# Redesigning an antibody Fv against bacterial ribosomal protein uL23

The target is the large ribosomal subunit protein uL23 from Bacteria.

Target sequence: MNRPVSEVLVAPVLSEKSVTMKDTQNRYTFKVCSAANKVDIKKAVETLFKVKVDKVRTMNFMGKMHKVGRYEGRRSDWKKAVVTVKAGQKIDLTDLPK

Starting antibody Fv, with residues numbered sequentially along each chain: VH: QVQLQQSRAELARPGASVKMSCKASGYTFPYPFDQWVKQRPGQALEWIGYIIQVFGRVKNNQKFKDKATLTADKSSSTAYMQLSSLTSDDSAVYYCARQESTDVYWGQGTTLTVSS VL: DIVLTQSPAILSVTPGDSVSLSCRASQSVLTNLHWYQQRSHESPRLLITYADDLKSGIPSRFSGNGSGTDFTLNINSVETEDFGMYFCQQDNPRSSTFGGGTKLEIK

The structures described here are computed models, and whether each change strengthened, weakened or preserved binding was likewise judged by computation, not measured.

1. Versus the starting design, heavy Tyr31→Val + heavy Thr102→Phe was predicted to bind worse. Tyr31, in CDR-H1, had packed against target Val5, Ser6, Thr47 and Leu48; Val31 kept only Val5. In CDR-H3, Phe102 held the old contact with target Glu46 and added Lys52. The smaller side chain at 31 probably covered too little of the target, though the pair was not separated. The starting design remained the working design.

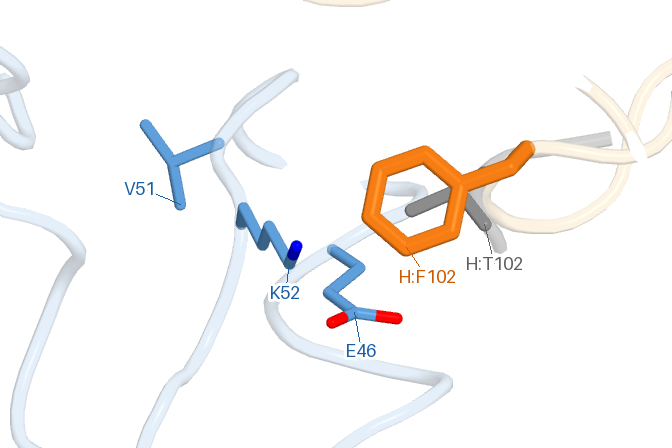
Heavy Thr102→Phe beside target Glu46, Val51 and Lys52, with the old side chain in gray, the new one in orange and target residues in blue. Here and below, any dashes link polar atoms that lie close in one sampled model; a bond that most other predictions lack is treated as absent in the text.

2. With heavy Tyr31→Ile + heavy Thr102→Ser made in this binder, predicted binding to the target stayed put. Ile31 packed on target Ala44 and Leu48, giving up Val5, Ser6 and Thr47, while Ser102 had only a marginal contact with Glu46. The light chain's Tyr50 also lost one hydrogen bond, to the backbone of Lys50. A greasy side chain larger than valine may suffice at heavy 31. The working design was unchanged.

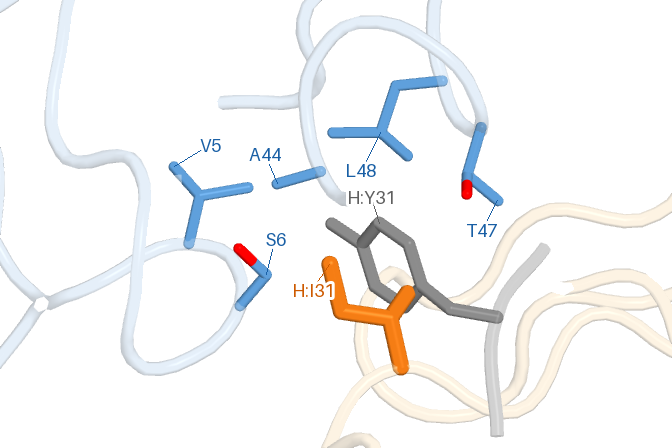
Heavy Tyr31→Ile beside target Val5, Ser6, Ala44, Thr47 and Leu48.

3. Predicted affinity for the target following heavy Ser101→Thr + light Pro93→Ala, with the working design as reference, decreased. Ser101, in CDR-H3, had hydrogen-bonded to target Glu46 and, through its own backbone, to Thr47; Thr101 kept only packing on Lys43. Ala93, in CDR-L3, still touched target Phe49 and Asp95. The binder also shifted on the target, so the lost hydrogen bonds are a likely but unproven cause. Neither mutation was kept.

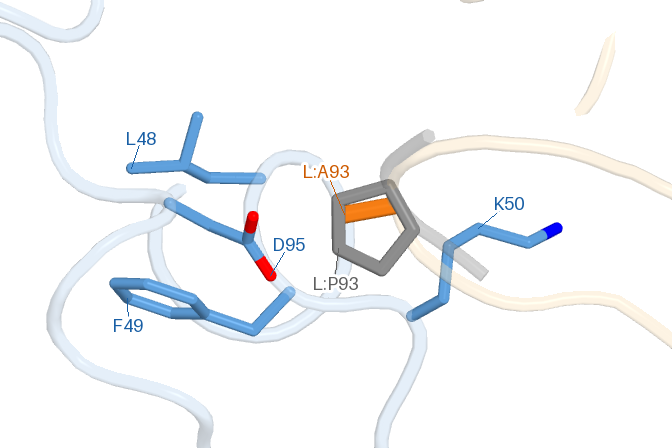
Light Pro93→Ala beside target Leu48, Phe49, Lys50 and Asp95.

4. It seemed from the modelling that the heavy Tyr27→Val + heavy Phe55→Leu variant would bind the target about as strongly as the working design. Tyr27, in CDR-H1, had packed on target Asn2, and Val27 made no lasting contact. In CDR-H2, Phe55 had covered target Leu48 and Pro97, whereas Leu55 settled on Ser6. Since both side chains at 55 are hydrophobic, the site may tolerate the swap. The working design stood.

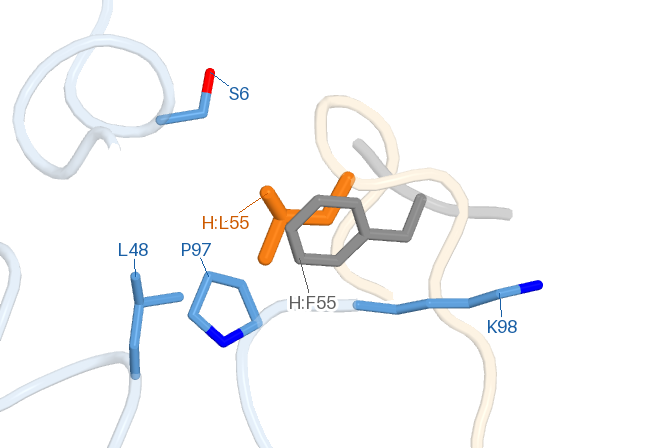
Heavy Phe55→Leu beside target Ser6, Leu48, Pro97 and Lys98.

5. The light Asn92→Ser + light Arg94→Lys variant's predicted affinity for the target was maintained. Both residues lie in CDR-L3. Position 92 only grazed target Lys50 before and after. Arg94 had formed a salt bridge with target Asp95, and Lys94 bridged both Asp92 and Asp95. Either side chain brings a positive charge to this acidic spot, which probably explains the tolerance. The mutations were not carried forward.

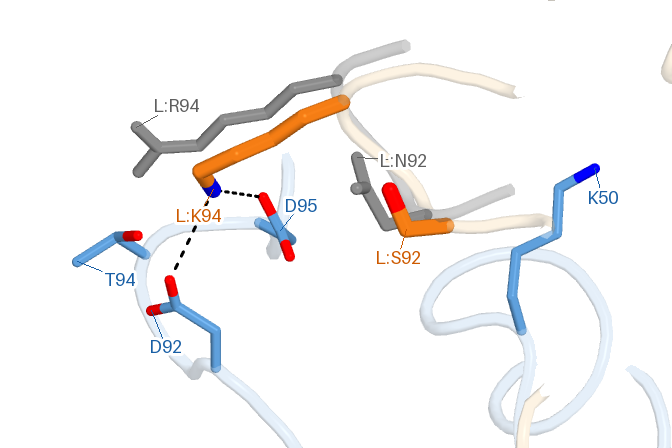
Light Arg94→Lys and light Asn92→Ser beside target Lys50, Asp92, Thr94 and Asp95.

6. Versus the working design, light Tyr50→Trp + light Pro93→Glu was predicted to bind far worse. Tyr50, in CDR-L2, had packed on target Lys50, Val51, Lys52 and Gln89 and hydrogen-bonded to the backbone of Lys50 and Val51. Pro93 had packed on Phe49 and Asp95, so Glu93 may have set one negative charge near another. The model gave no trustworthy placement for the variant, leaving no new contacts to read and no way to divide the blame. The working design was kept.

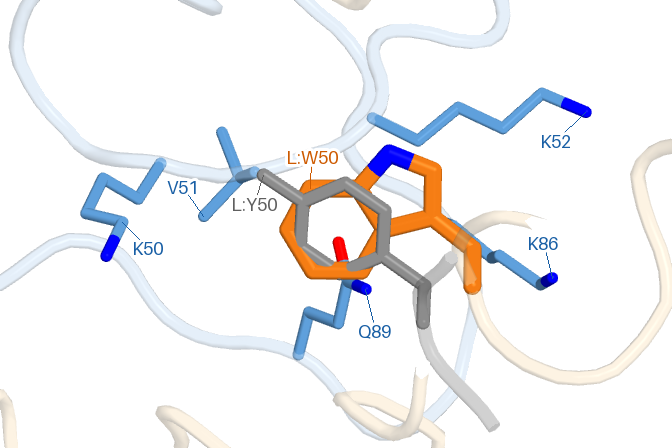
Light Tyr50→Trp beside target Lys50, Val51, Lys52, Lys86 and Gln89.

7. With heavy Tyr27→Asp + heavy Tyr31→Gln + heavy Phe55→Glu + light Thr31→Leu made in this binder, predicted binding to the target went down sharply. The three heavy-chain residues had packed on target Asn2, on the Val5, Ser6, Thr47 and Leu48 surface, and on Leu48 and Pro97, respectively; light Thr31 had hydrogen-bonded to Gln89. Replacing three aromatic rings with polar or charged groups probably cost hydrophobic contact. Again the modelled complex was too uncertain to show where the new side chains went, and the working design stayed.

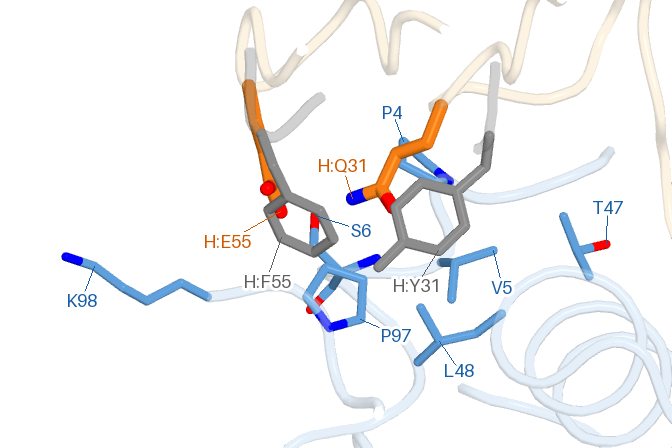
Heavy Tyr31→Gln and heavy Phe55→Glu, with the variant laid onto the earlier design's pose, beside target Pro4, Val5, Ser6, Thr47, Leu48, Pro97 and Lys98.

8. Predicted affinity following heavy Tyr31→Asp + heavy Pro32→His, with the working design as reference, decreased. Asp31 packed on target Pro4 and Val5 and hydrogen-bonded to the backbone of Val5 and Ser6, but it lost Thr47 and Leu48. His32 had only a fleeting contact with Thr47, on which Pro32 had packed. The new hydrogen bonds apparently did not repay the lost hydrophobic cover. The working design did not change.

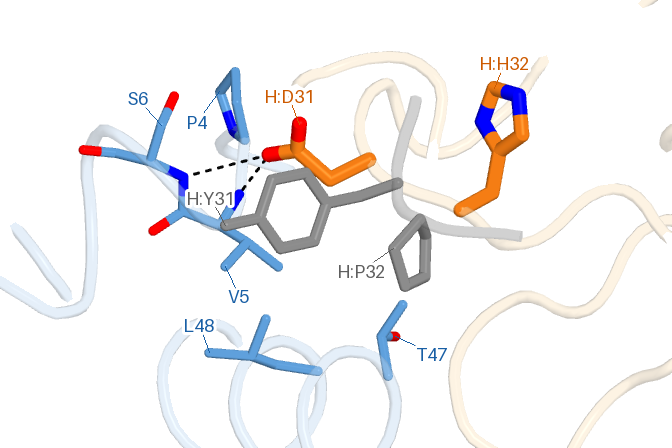
Heavy Tyr31→Asp and heavy Pro32→His beside target Pro4, Val5, Ser6, Thr47 and Leu48.

9. It seemed from the modelling that the heavy Pro32→Tyr + heavy Gln99→Arg variant would bind the target about as strongly as the working design. Tyr32 made only slight contact with target Thr47. Arg99, in CDR-H3, still packed on Lys50 but lost Gln99's hydrogen bond to it, unsurprising for two positive side chains. Heavy Tyr31 meanwhile gained contacts with target Val8 and Ala44, which may have offset that loss. Neither mutation was adopted.

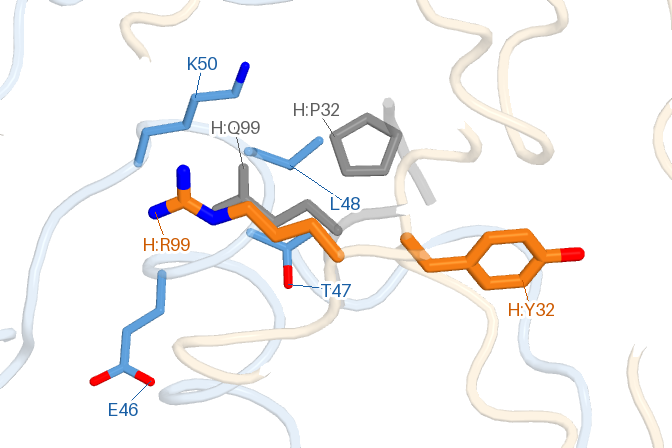
Heavy Gln99→Arg and heavy Pro32→Tyr beside target Glu46, Thr47, Leu48 and Lys50.

10. The heavy Phe29→Tyr + heavy Tyr31→Leu + light Thr31→Ile + light Asn92→Ser variant's predicted affinity for the target increased. Tyr29 packed on target Val5 alone, where Phe29 had touched five residues. Leu31 held Val5, Thr47 and Leu48, losing only Ser6. Light Ile31 exchanged a hydrogen bond to Gln89 for packing on Lys86 and Gln89, while neighboring light Asn32 gained a hydrogen bond to Gln89. Ser92 remained peripheral. The contacts do not single out one mutation as the cause. All four entered the working design.

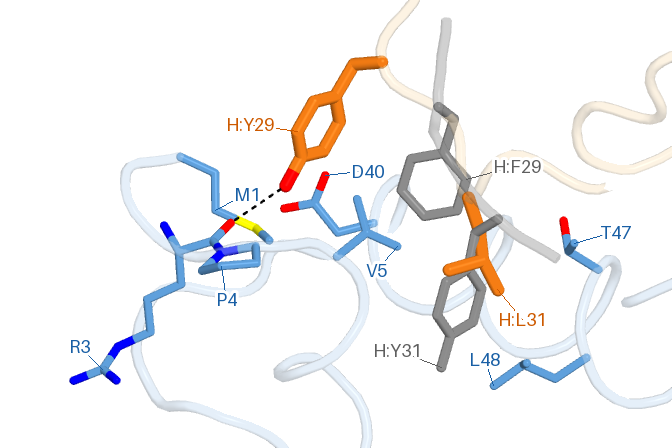
Heavy Phe29→Tyr and heavy Tyr31→Leu, with the old binder laid onto the new pose, beside target Met1, Arg3, Pro4, Val5, Asp40, Thr47 and Leu48.

11. Versus this new working design, heavy Phe33→Tyr + heavy Ile52→Asp + heavy Thr102→Ala + light Ser92→Arg was predicted to bind worse. Tyr33 gained a hydrogen bond to the backbone of target Leu48 and kept packing on Lys50. Asp52 lost Ile52's light touch on Leu48, and Ala102 nearly lost Glu46. Arg92 found no stable partner; a positive charge near Lys50 was probably unhelpful. None of the four was retained.

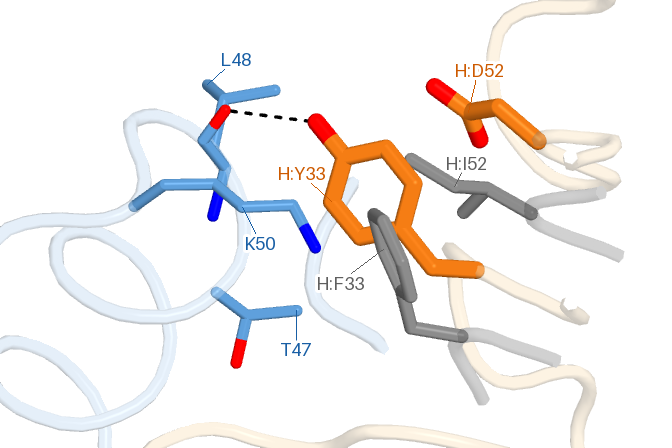
Heavy Phe33→Tyr and heavy Ile52→Asp beside target Thr47, Leu48 and Lys50.

12. With heavy Leu31→Thr + light Leu30→Trp + light Asp52→Thr + light Ser92→Met made in this binder, predicted binding to the target went down. Thr31 lost the packing on target Val5, Thr47 and Leu48, and light Thr52 lost Asp52's salt bridge with Lys86. Trp30 did gain firm packing on Gly88, Gln89 and Lys90, while Met92 made no steady contact. The gain at light 30 evidently did not cover the other losses. The working design stayed.

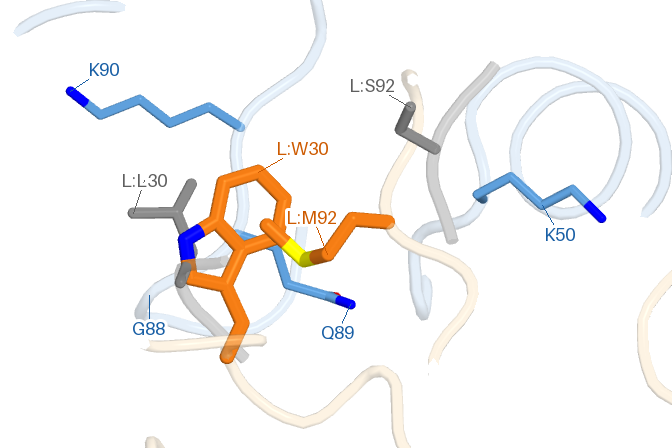
Light Leu30→Trp and light Ser92→Met beside target Lys50, Gly88, Gln89 and Lys90.

13. Predicted affinity following heavy Pro32→Tyr + heavy Phe33→Ala, with the working design as reference, increased. Ala33 gave up Phe33's packing on target Thr47 and Lys50, and Tyr32 only brushed Thr47. Nearby, however, Tyr29 gained a hydrogen bond to target Asp40, Pro30 packed on Val5 and Leu31 reached Ala44. The smaller Ala33 may have let the loop settle more favorably. Both mutations were carried forward.

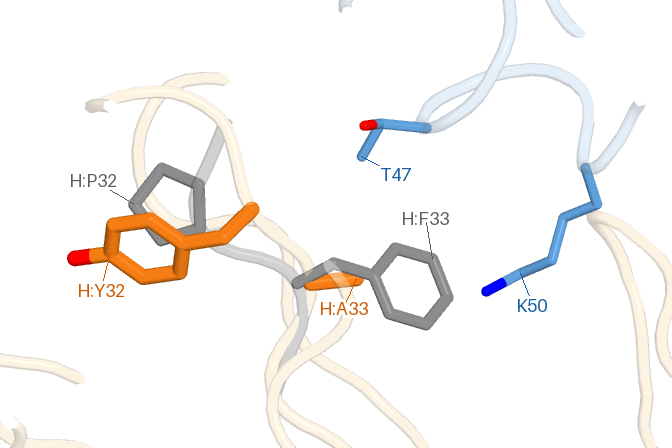
Heavy Phe33→Ala and heavy Pro32→Tyr beside target Thr47 and Lys50.

14. It seemed from the modelling that the heavy Tyr29→Phe + heavy Leu31→Tyr + heavy Arg57→Tyr + light Arg94→Lys variant would bind the target less strongly than the working design. Phe29 lost the hydrogen bond to target Asp40, and Tyr57 lost Arg57's hydrogen bonds to the backbone of Leu48 and Asp95. Tyr31 made many new contacts, including Val8 and Leu9, and Lys94 kept both salt bridges. The lost polar contacts may have mattered more. The working design was retained.

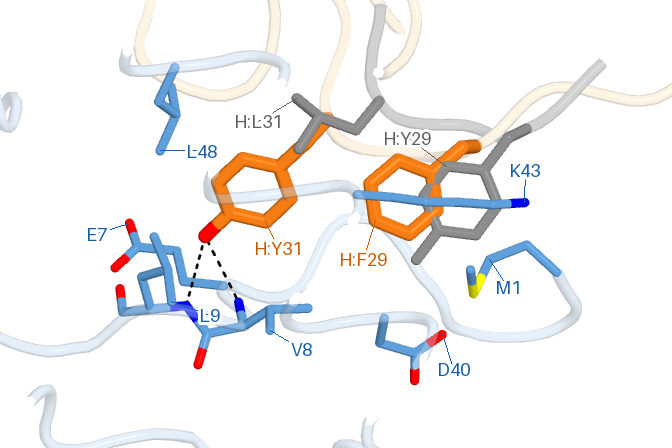
Heavy Leu31→Tyr and heavy Tyr29→Phe beside target Met1, Glu7, Val8, Leu9, Asp40, Lys43 and Leu48.

15. The heavy Arg57→Asn + light Asp91→Val variant's predicted affinity for the target increased. Asn57, in CDR-H2, only skimmed target Pro97 and lost Arg57's backbone-directed hydrogen bonds. Val91, in CDR-L3, lost Asp91's salt bridge with Lys50. Elsewhere, heavy Leu31 and Ile52 packed on Leu48, and Gln99 hydrogen-bonded to the backbone of Glu46. These gains may have helped, but the direct losses leave the result only partly explained. Both mutations joined the working design.

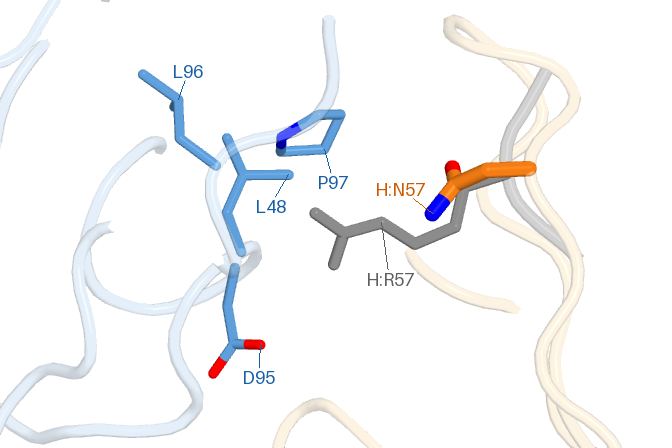
Heavy Arg57→Asn beside target Leu48, Asp95, Leu96 and Pro97.

16. Versus the working design, light Tyr50→Arg + light Ser92→Ile was predicted to bind far worse. Tyr50 had packed on target Lys50, Val51, Lys52, Lys86 and Gln89, with hydrogen bonds to the backbone of Lys50 and Val51. Arg50 would place positive charge among three lysines, a likely problem, whereas Ser92 had made little contact to lose. The model could not place this variant reliably, so its new contacts are unknown. The working design was left as it stood.

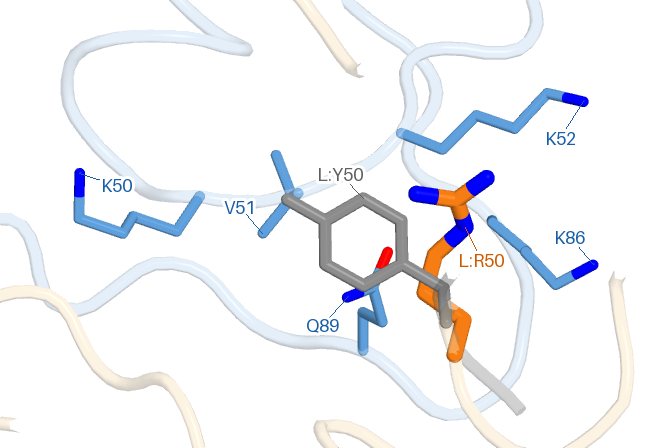
Light Tyr50→Arg beside target Lys50, Val51, Lys52, Lys86 and Gln89.

The overall best was therefore the variant from trial 15, predicted to bind far better than the starting design.

Final design: VH: QVQLQQSRAELARPGASVKMSCKASGYTYPLYADQWVKQRPGQALEWIGYIIQVFGNVKNNQKFKDKATLTADKSSSTAYMQLSSLTSDDSAVYYCARQESTDVYWGQGTTLTVSS VL: DIVLTQSPAILSVTPGDSVSLSCRASQSVLINLHWYQQRSHESPRLLITYADDLKSGIPSRFSGNGSGTDFTLNINSVETEDFGMYFCQQVSPRSSTFGGGTKLEIK

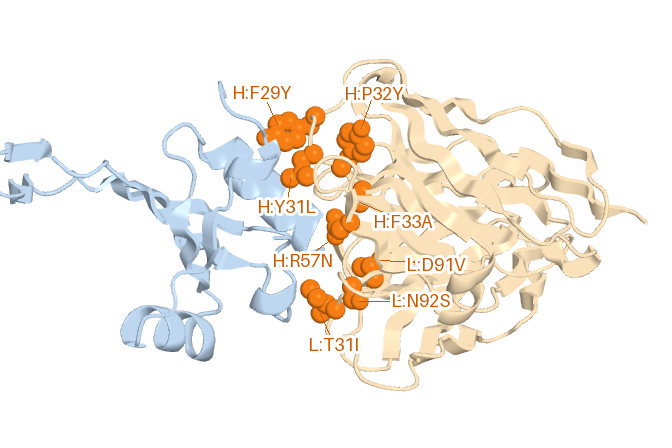
The whole final complex, with the target in pale blue, the binder in pale orange and the side chains that differ from the start as orange spheres.

**What this target wants from a binder**

The predictions favor a hydrophobic heavy-chain patch over target Val5, Ala44, Thr47 and Leu48. At heavy 31, leucine appeared in the better variants, isoleucine was tolerated, and valine, threonine, glutamine and aspartate all sat in weaker ones. Tyrosine at heavy 29 suits the patch's edge, where it can reach Asp40, and alanine at heavy 33 appears acceptable beside Tyr32. Heavy 55 tolerated leucine for phenylalanine; glutamate there came only within a failed group.

Heavy Ser101 is worth keeping for its hydrogen bonds to Glu46 and Thr47. On the light chain, Tyr50 looks the most sensitive position, since both variants that replaced it fell far, though each carried a second mutation. Aspartates at light 52 and 53 suit Lys52 and Lys86, and a positive side chain at light 94 suits Asp92 and Asp95. Not every salt bridge was essential, however: light Asp91 was replaced by valine in a better variant.

The predictions advise against polar or acidic groups in the hydrophobic patch, added positive charge near the lysines, and bulk at light 92, where serine fared best. Because every trial combined mutations, these remain inferences about positions, not isolated effects.